The target is the HTH-type transcriptional regulator SarZ from Pseudomonadota.

Target sequence: MGELFSRRIAPYGVTLPMYRVMAVLMEFPGKSLGELCSMTTVELSTLSRLIGTMENKGLVSRRRQENNARTVEIYLTDEGQTMLAELMPIAKHYEDVATGGMSAAQIKALKKTLSEIFVRLDAIEEEMSEPQQD

Starting nanobody, numbered sequentially along the chain: QVKLEESGGGLVQAGGSLRLSCAASGRTDDILAMGWFRQTPGKERELVAAIVPSISLTHYADSVKGRFTISRDNAKSTVYLQMNSLKPEDTAVYYCAADVRGSLGYYWGPGTQVTVSS

Predicted starting complex, target first:
Amino acid sequence: MGELFSRRIAPYGVTLPMYRVMAVLMEFPGKSLGELCSMTTVELSTLSRLIGTMENKGLVSRRRQENNARTVEIYLTDEGQTMLAELMPIAKHYEDVATGGMSAAQIKALKKTLSEIFVRLDAIEEEMSEPQQD
Amino acid sequence: QVKLEESGGGLVQAGGSLRLSCAASGRTDDILAMGWFRQTPGKERELVAAIVPSISLTHYADSVKGRFTISRDNAKSTVYLQMNSLKPEDTAVYYCAADVRGSLGYYWGPGTQVTVSS
Repeated sequence: MGELFSRRIAPYGVTLPMYRVMAVLMEFPGKSLGELCSMTTVELSTLSRLIGTMENKGLVSRRRQENNARTVEIYLTDEGQTMLAELMPIAKHYEDVATGGMSAAQIKALKKTLSEIFVRLDAIEEEMSEPQQD
Repeated sequence: QVKLEESGGGLVQAGGSLRLSCAASGRTDDILAMGWFRQTPGKERELVAAIVPSISLTHYADSVKGRFTISRDNAKSTVYLQMNSLKPEDTAVYYCAADVRGSLGYYWGPGTQVTVSS
């Protein structure tokens, strides 16, 4: 599901991690990098680079906190909010198609099975993703 | 509801240039993004470049960055791909695509062949 969605929205220059950050900022505007790290579980250095990329694309902006100039808060721009509003129905559709035509019991059973499969695939992906020295 | 018509493909020597055009008709006011994909035999279509008019954003695949430029005319119904410094690896069928508000998938043009000889 995540890879299919990522491919579908790629023309917007938005990755799945960027989409998730935008969704968090829509609900909780004005978060610091530290707060975003906690909320998204993305490593700080990765998140910092992601925010920089999003800022260059005009999707987010940075502001210094009024009562603490050392703290930088992240906001969606108007353009970022507009883009997220266009992408959210696509995400909803992908979720609905994946679960469409299934009863609540079938969905519950599928979620359990997928959770088990996902754990096994994450272990394989971690194995494959371990860096080889360049 | 959206029709895409491509032009500008052909045969060119390595180091040369081509300019692809894609004219859109129909529900053009509902187009959220337009772009170019390319496909070689046996591979899936890959994104080459895209433009998101509402935020004036352009996006490029790493393999073409600095060589290809996507642009849109003032009428906002036609998108161009200027392809410079072409390499044999750029040989593919190039497809114009549009993402329309409310649609589940992209609208596609019929594709145009670009062949870069060594």

All structures, and all gains, losses and ties in binding, are computed rather than measured.

The first round makes Tyr106Gln in the binder's CDR3, where the tyrosine hydrogen-bonds to the backbone of target Arg7 and Arg8 and rests against Arg8 and Pro11. Predicted binding after the mutation is weaker. The variant cannot be placed reliably. Glutamine can hydrogen-bond too, but probably cannot replace the ring's flat surface.

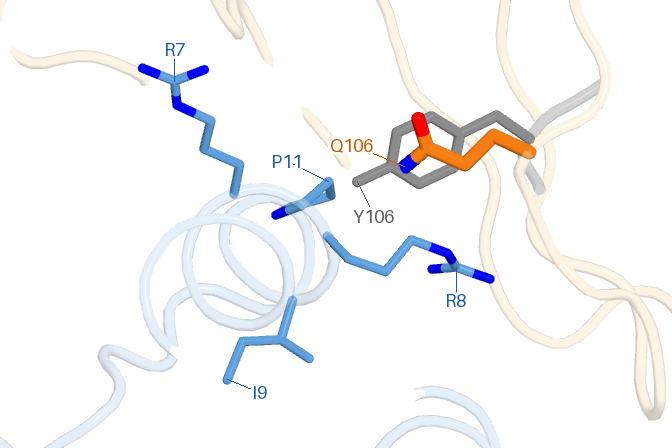
Tyr106Gln near target Arg7, Arg8, Ile9 and Pro11, with the old side chain gray, the new one orange and the target's residues blue. Dashes in these pictures mark polar contacts in a single prediction; the description keeps to bonds found in a majority of the models.

Arg101Gln alters a CDR3 residue that forms a salt bridge with target Glu86. This variant's computed binding is weaker than that of the current lead, still the starting design. Its placement is uncertain, but losing the positive charge is a plausible cause.

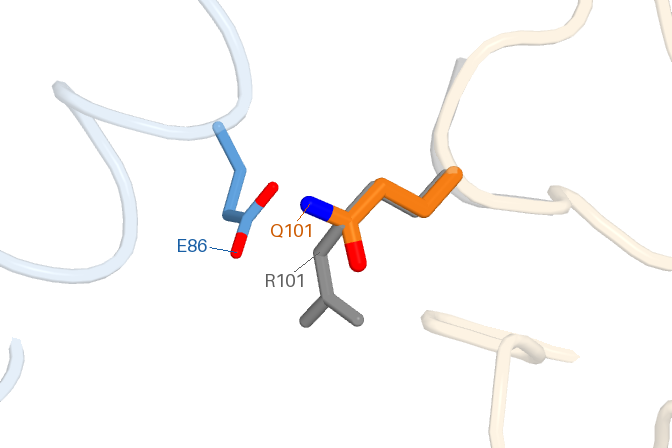
Arg101Gln laid onto the earlier pose, beside target Glu86.

In CDR1, Leu32 lies against target Glu86. If Leu32Ile is applied, binding is predicted to go up, and this variant becomes the current lead. Isoleucine touches target Tyr12 as well as Glu86, while binder His59 gains target Pro11 and binder Leu104 gains target Tyr94. Branching nearer the backbone may suit the space beside Tyr12.

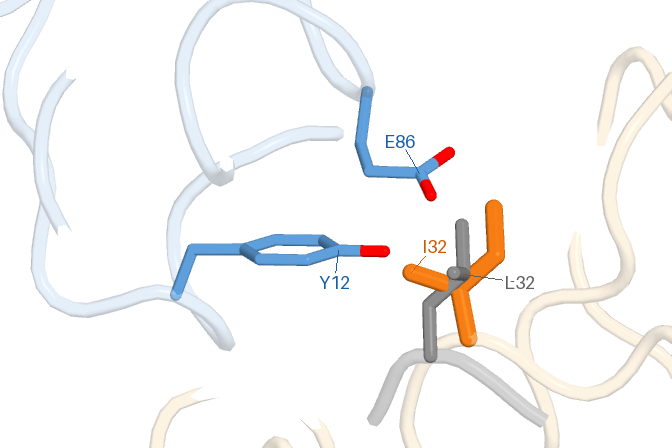
Leu32Ile with target Tyr12 and Glu86.

The next round pairs Gly105Asp with Tyr106Glu in CDR3. The glycine only grazes target Arg8, while the tyrosine holds the Arg7 to Pro11 stretch. With both engineered in, the target is expected to find the binder a much looser partner. No dependable pose emerges. Acids might seem suited to an arginine-bearing patch, but apparently do not make up for the ring.

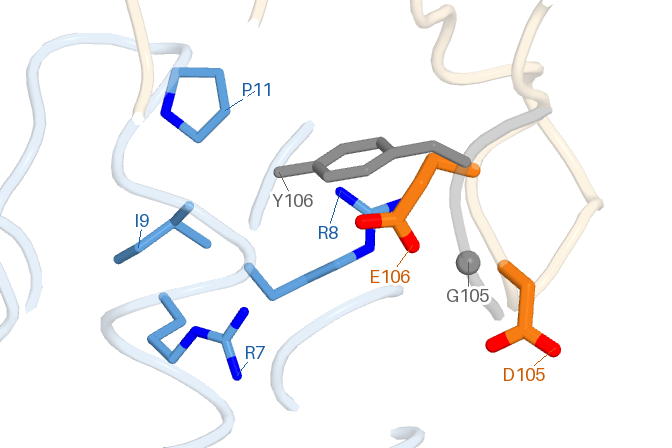
Gly105Asp and Tyr106Glu near target Arg7, Arg8, Ile9 and Pro11.

Asp99Leu comes with a repeat of Tyr106Gln. Asp99, in CDR3, forms a salt bridge with target Arg8 and both hydrogen-bonds to and leans on target Tyr12. Modelled binding after these mutations is far weaker. The binding mode is unresolved, and the pair probably strips Arg8 of its main partners.

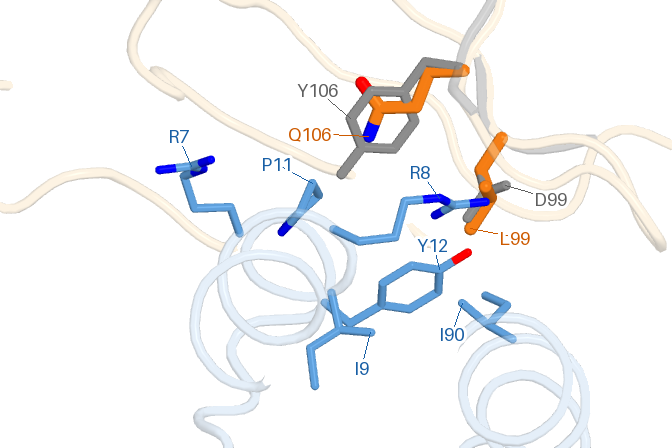
Asp99Leu and Tyr106Gln laid onto the earlier pose, near target Arg8, Pro11 and Tyr12.

Asp99Trp replaces the same partner of Arg8 and Tyr12, together with Ser103Glu at a CDR3 residue that just brushes Arg8. This variant is predicted to bind far more weakly than the current lead. It has no trustworthy placement, but an acid at 103 does not seem to rescue a bulky, uncharged residue at 99.

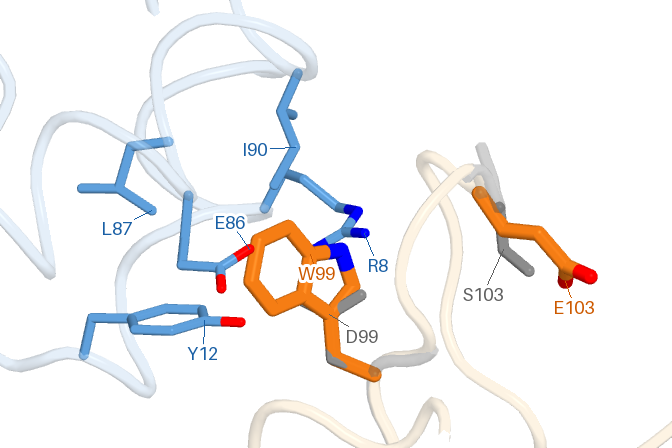
Asp99Trp and Ser103Glu laid onto the earlier pose, near target Arg8, Tyr12 and Glu86.

Asp99Tyr and Arg101Gly change the residues that pair with target Arg8 and Glu86, respectively. If they are applied, computed binding drops steeply. The pose is again uncertain. Neither replacement can form a salt bridge, and glycine may also loosen the loop.

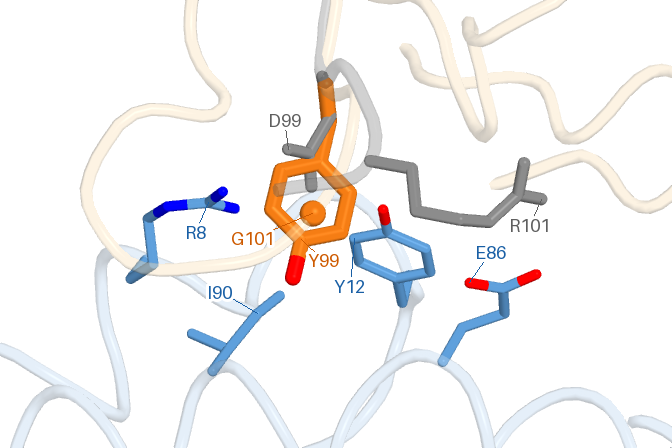
Asp99Tyr and Arg101Gly laid onto the earlier pose, near target Arg8, Tyr12 and Glu86.

Asp99Thr changes only the contact with target Arg8 and Tyr12. The target is predicted to find this variant a much looser partner. No reliable pose is found, but the loss belongs to position 99 alone. Threonine is small and polar, so the missing carboxylate is a likelier explanation than bulk, and one that fits every replacement here.

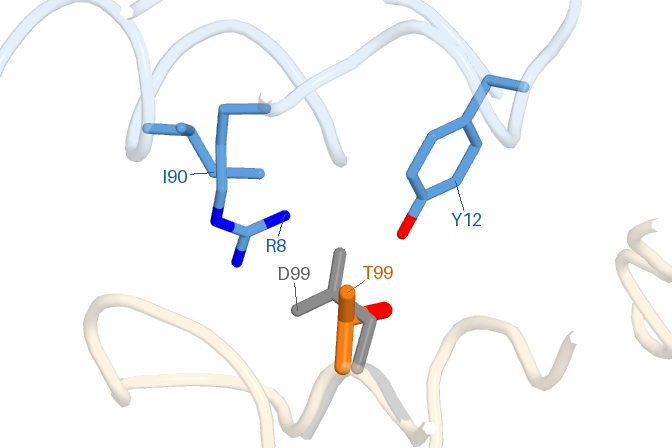
Asp99Thr laid onto the earlier pose, near target Arg8, Tyr12 and Ile90.

The following round combines Ala33Leu in CDR1 with Leu104Pro in CDR3. Ala33 touches target Tyr12, while Leu104 meets target His93 and Tyr94 and makes a backbone hydrogen bond to Arg8. Predicted binding afterward is far stronger, and both mutations enter the current lead. Leu33 spans target Pro11 and Tyr12, whereas Pro104 only skims Arg8 and His93. Binder Leu57 gains target Lys57 and His59 gains Tyr12, though binder Leu47 loses target Ala10. Leucine may fill hydrophobic space and proline may stiffen the loop, but their contributions cannot be separated.

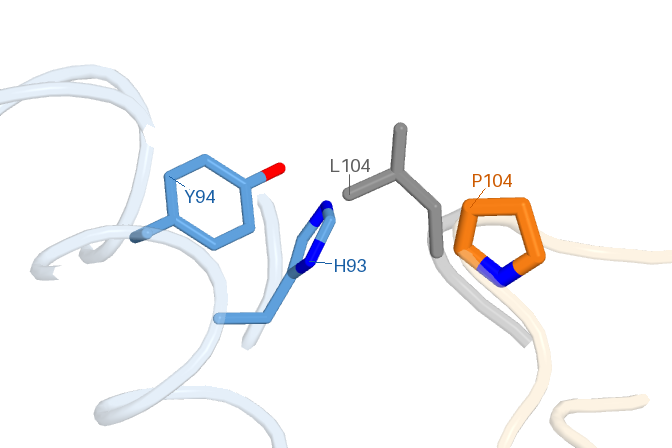
Leu104Pro with target His93 and Tyr94.

Ile32Tyr is tried with Ile55Lys. Ile32 contacts target Tyr12 and Glu86, and Ile55, in CDR2, lies across target Glu79, Thr82 and Met83. The variant's modelled binding is far weaker than the current lead's. Tyr32 keeps the same neighbors, but Lys55 retains only Glu79, without a salt bridge. Binder His59 trades Tyr12 for a hydrogen bond to the target's Ala10 backbone, and binder Phe37 and Leu57 lose Pro11 and Lys57. Lost hydrophobic cover at 55 or crowding at 32 could be responsible.

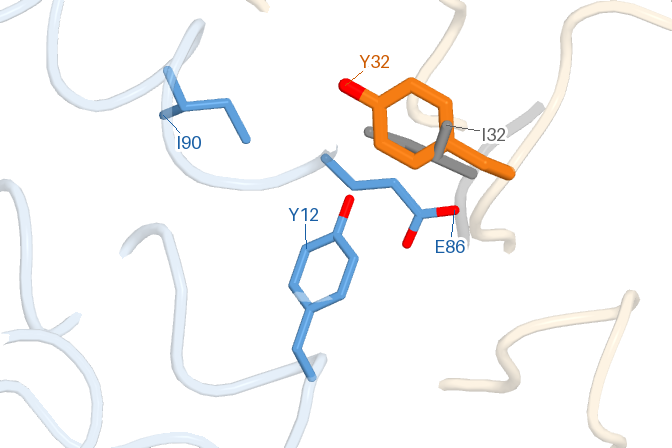
Ile32Tyr with target Tyr12, Glu86 and Ile90.

Ile32Ser revisits the residue beside target Tyr12 and Glu86, along with Pro53Leu at a CDR2 position that has no lasting target contact. If both are applied, binding is expected to rise, and the pair joins the current lead. Ser32 hydrogen-bonds to Tyr12, while Leu53 still makes no consistent contact. Binder Val52 gains target Met83, although Phe37 loses Pro11 and His59 loses Tyr12. The new hydrogen bond may help, as may a CDR2 freed of its proline.

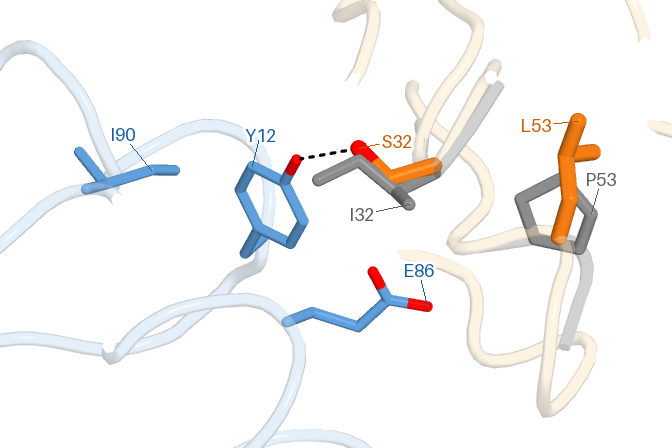
Ile32Ser and Pro53Leu with target Tyr12, Glu86 and Ile90.

Val52, in CDR2, now sits against target Tyr12 and Met83. With Val52Pro engineered in, the target is predicted to find the binder a looser partner. Proline keeps Tyr12 but loses Met83, and binder Ser103 loses its backbone hydrogen bond to Arg8. A new hydrogen bond from binder Ser56 to target Glu79 apparently does not compensate.

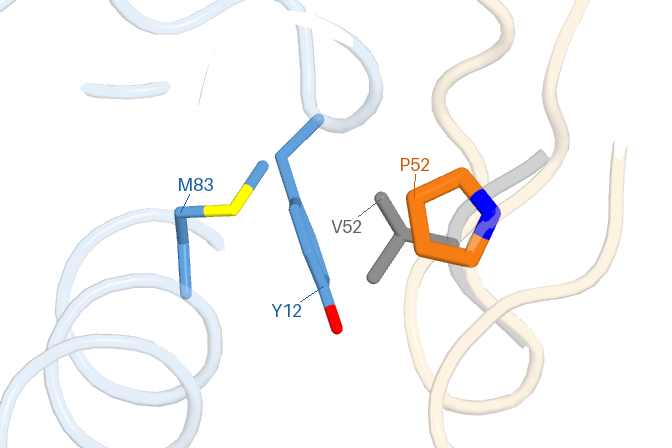
Val52Pro with target Tyr12 and Met83.

Leu33Ser and Arg101Leu replace the residue covering target Pro11 and Tyr12 and the one paired with Glu86. Computed binding after these mutations is far weaker. Ser33 reaches only Tyr12, and Leu101 touches Glu86 without a salt bridge. Binder His59 also loses Pro11, though Ser32, Phe37 and Leu47 add contacts along the target's Ala10 to Tyr12 stretch. Reduced hydrophobic bulk and lost charge may both contribute.

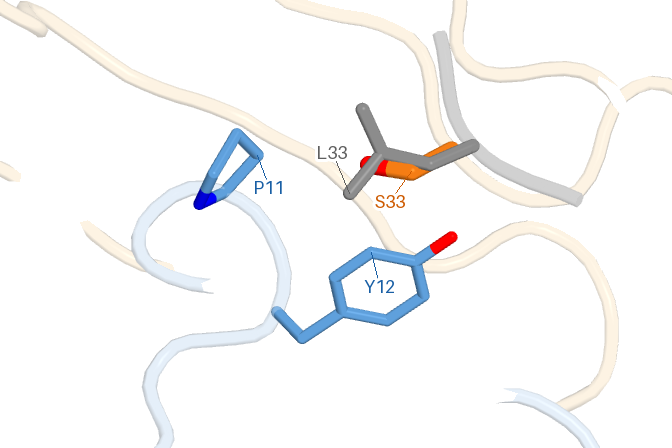
Leu33Ser with target Pro11 and Tyr12.

Leu33Thr, over target Pro11 and Tyr12, is combined with Tyr106Lys, where the tyrosine grips Arg8 and Pro11. This variant's predicted binding falls far below the current lead's. Thr33 keeps both neighbors, but Lys106 puts a positive charge near Arg8. Binder Asp99 loses its hydrogen bond to Tyr12, Ser103 loses its bond to Arg8, and His59 leaves Pro11, while Ser32 and Leu47 add contacts. Repulsion probably compounds the missing ring, though threonine may share the blame.

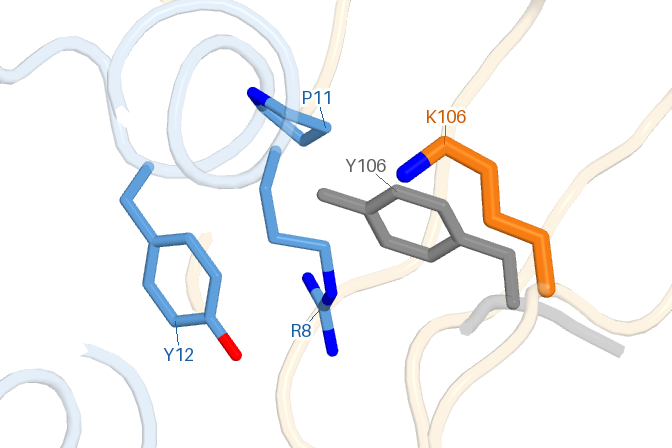
Tyr106Lys with target Arg8, Pro11 and Tyr12.

Gly105Glu alters the CDR3 glycine that grazes target Arg8. If it is applied, modelled binding stays about flat, and the current lead is kept. Glutamate also makes only marginal contact with Arg8, while binder Pro104 settles against target His93. The position seems to tolerate an acid without gaining from it.

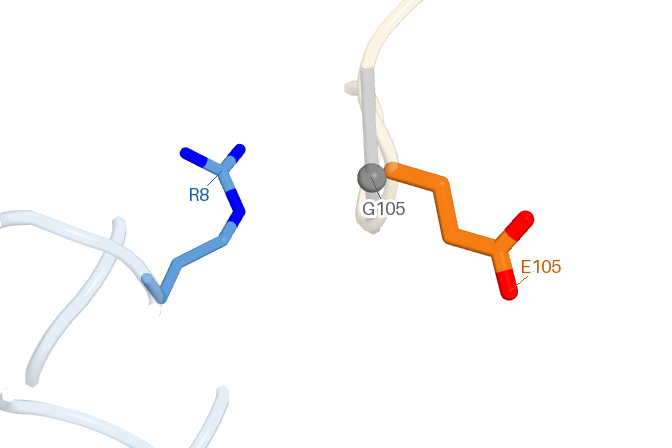
Gly105Glu with target Arg8.

The best design overall carries Leu32Ser, Ala33Leu, Pro53Leu and Leu104Pro. It has a confidently modelled interface and is predicted to bind far better than the start.

Final sequence: QVKLEESGGGLVQAGGSLRLSCAASGRTDDISLMGWFRQTPGKERELVAAIVLSISLTHYADSVKGRFTISRDNAKSTVYLQMNSLKPEDTAVYYCAADVRGSPGYYWGPGTQVTVSS

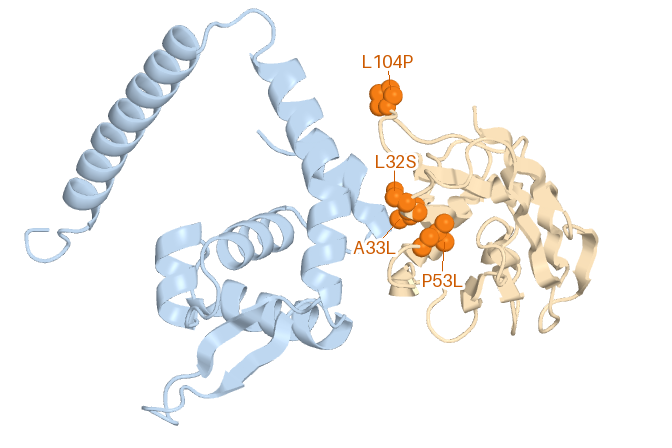
The final complex, with the target pale blue, the binder pale orange and the side chains that differ from the start as orange spheres.

The predictions favor a binder built around target Arg8, Pro11 and Tyr12. Binder Asp99 supplies the carboxylate for Arg8 and Tyr12, and Tyr106 lays a ring against Arg8 and Pro11, while Arg101 offers a positive charge to target Glu86. Hydrophobic side chains are favored at binder positions 33, 52 and 55, covering target Pro11, Tyr12 and Met83. The best design also has a small hydrogen-bonding residue at 32, leucine at 53 and proline at 104, though none is tested alone. The predictions argue against removing either salt bridge, replacing the ring at 106 with a polar or charged group, or putting proline at 52. Less certainly, they disfavor tyrosine at 32, small polar residues at 33 and lysine at 55.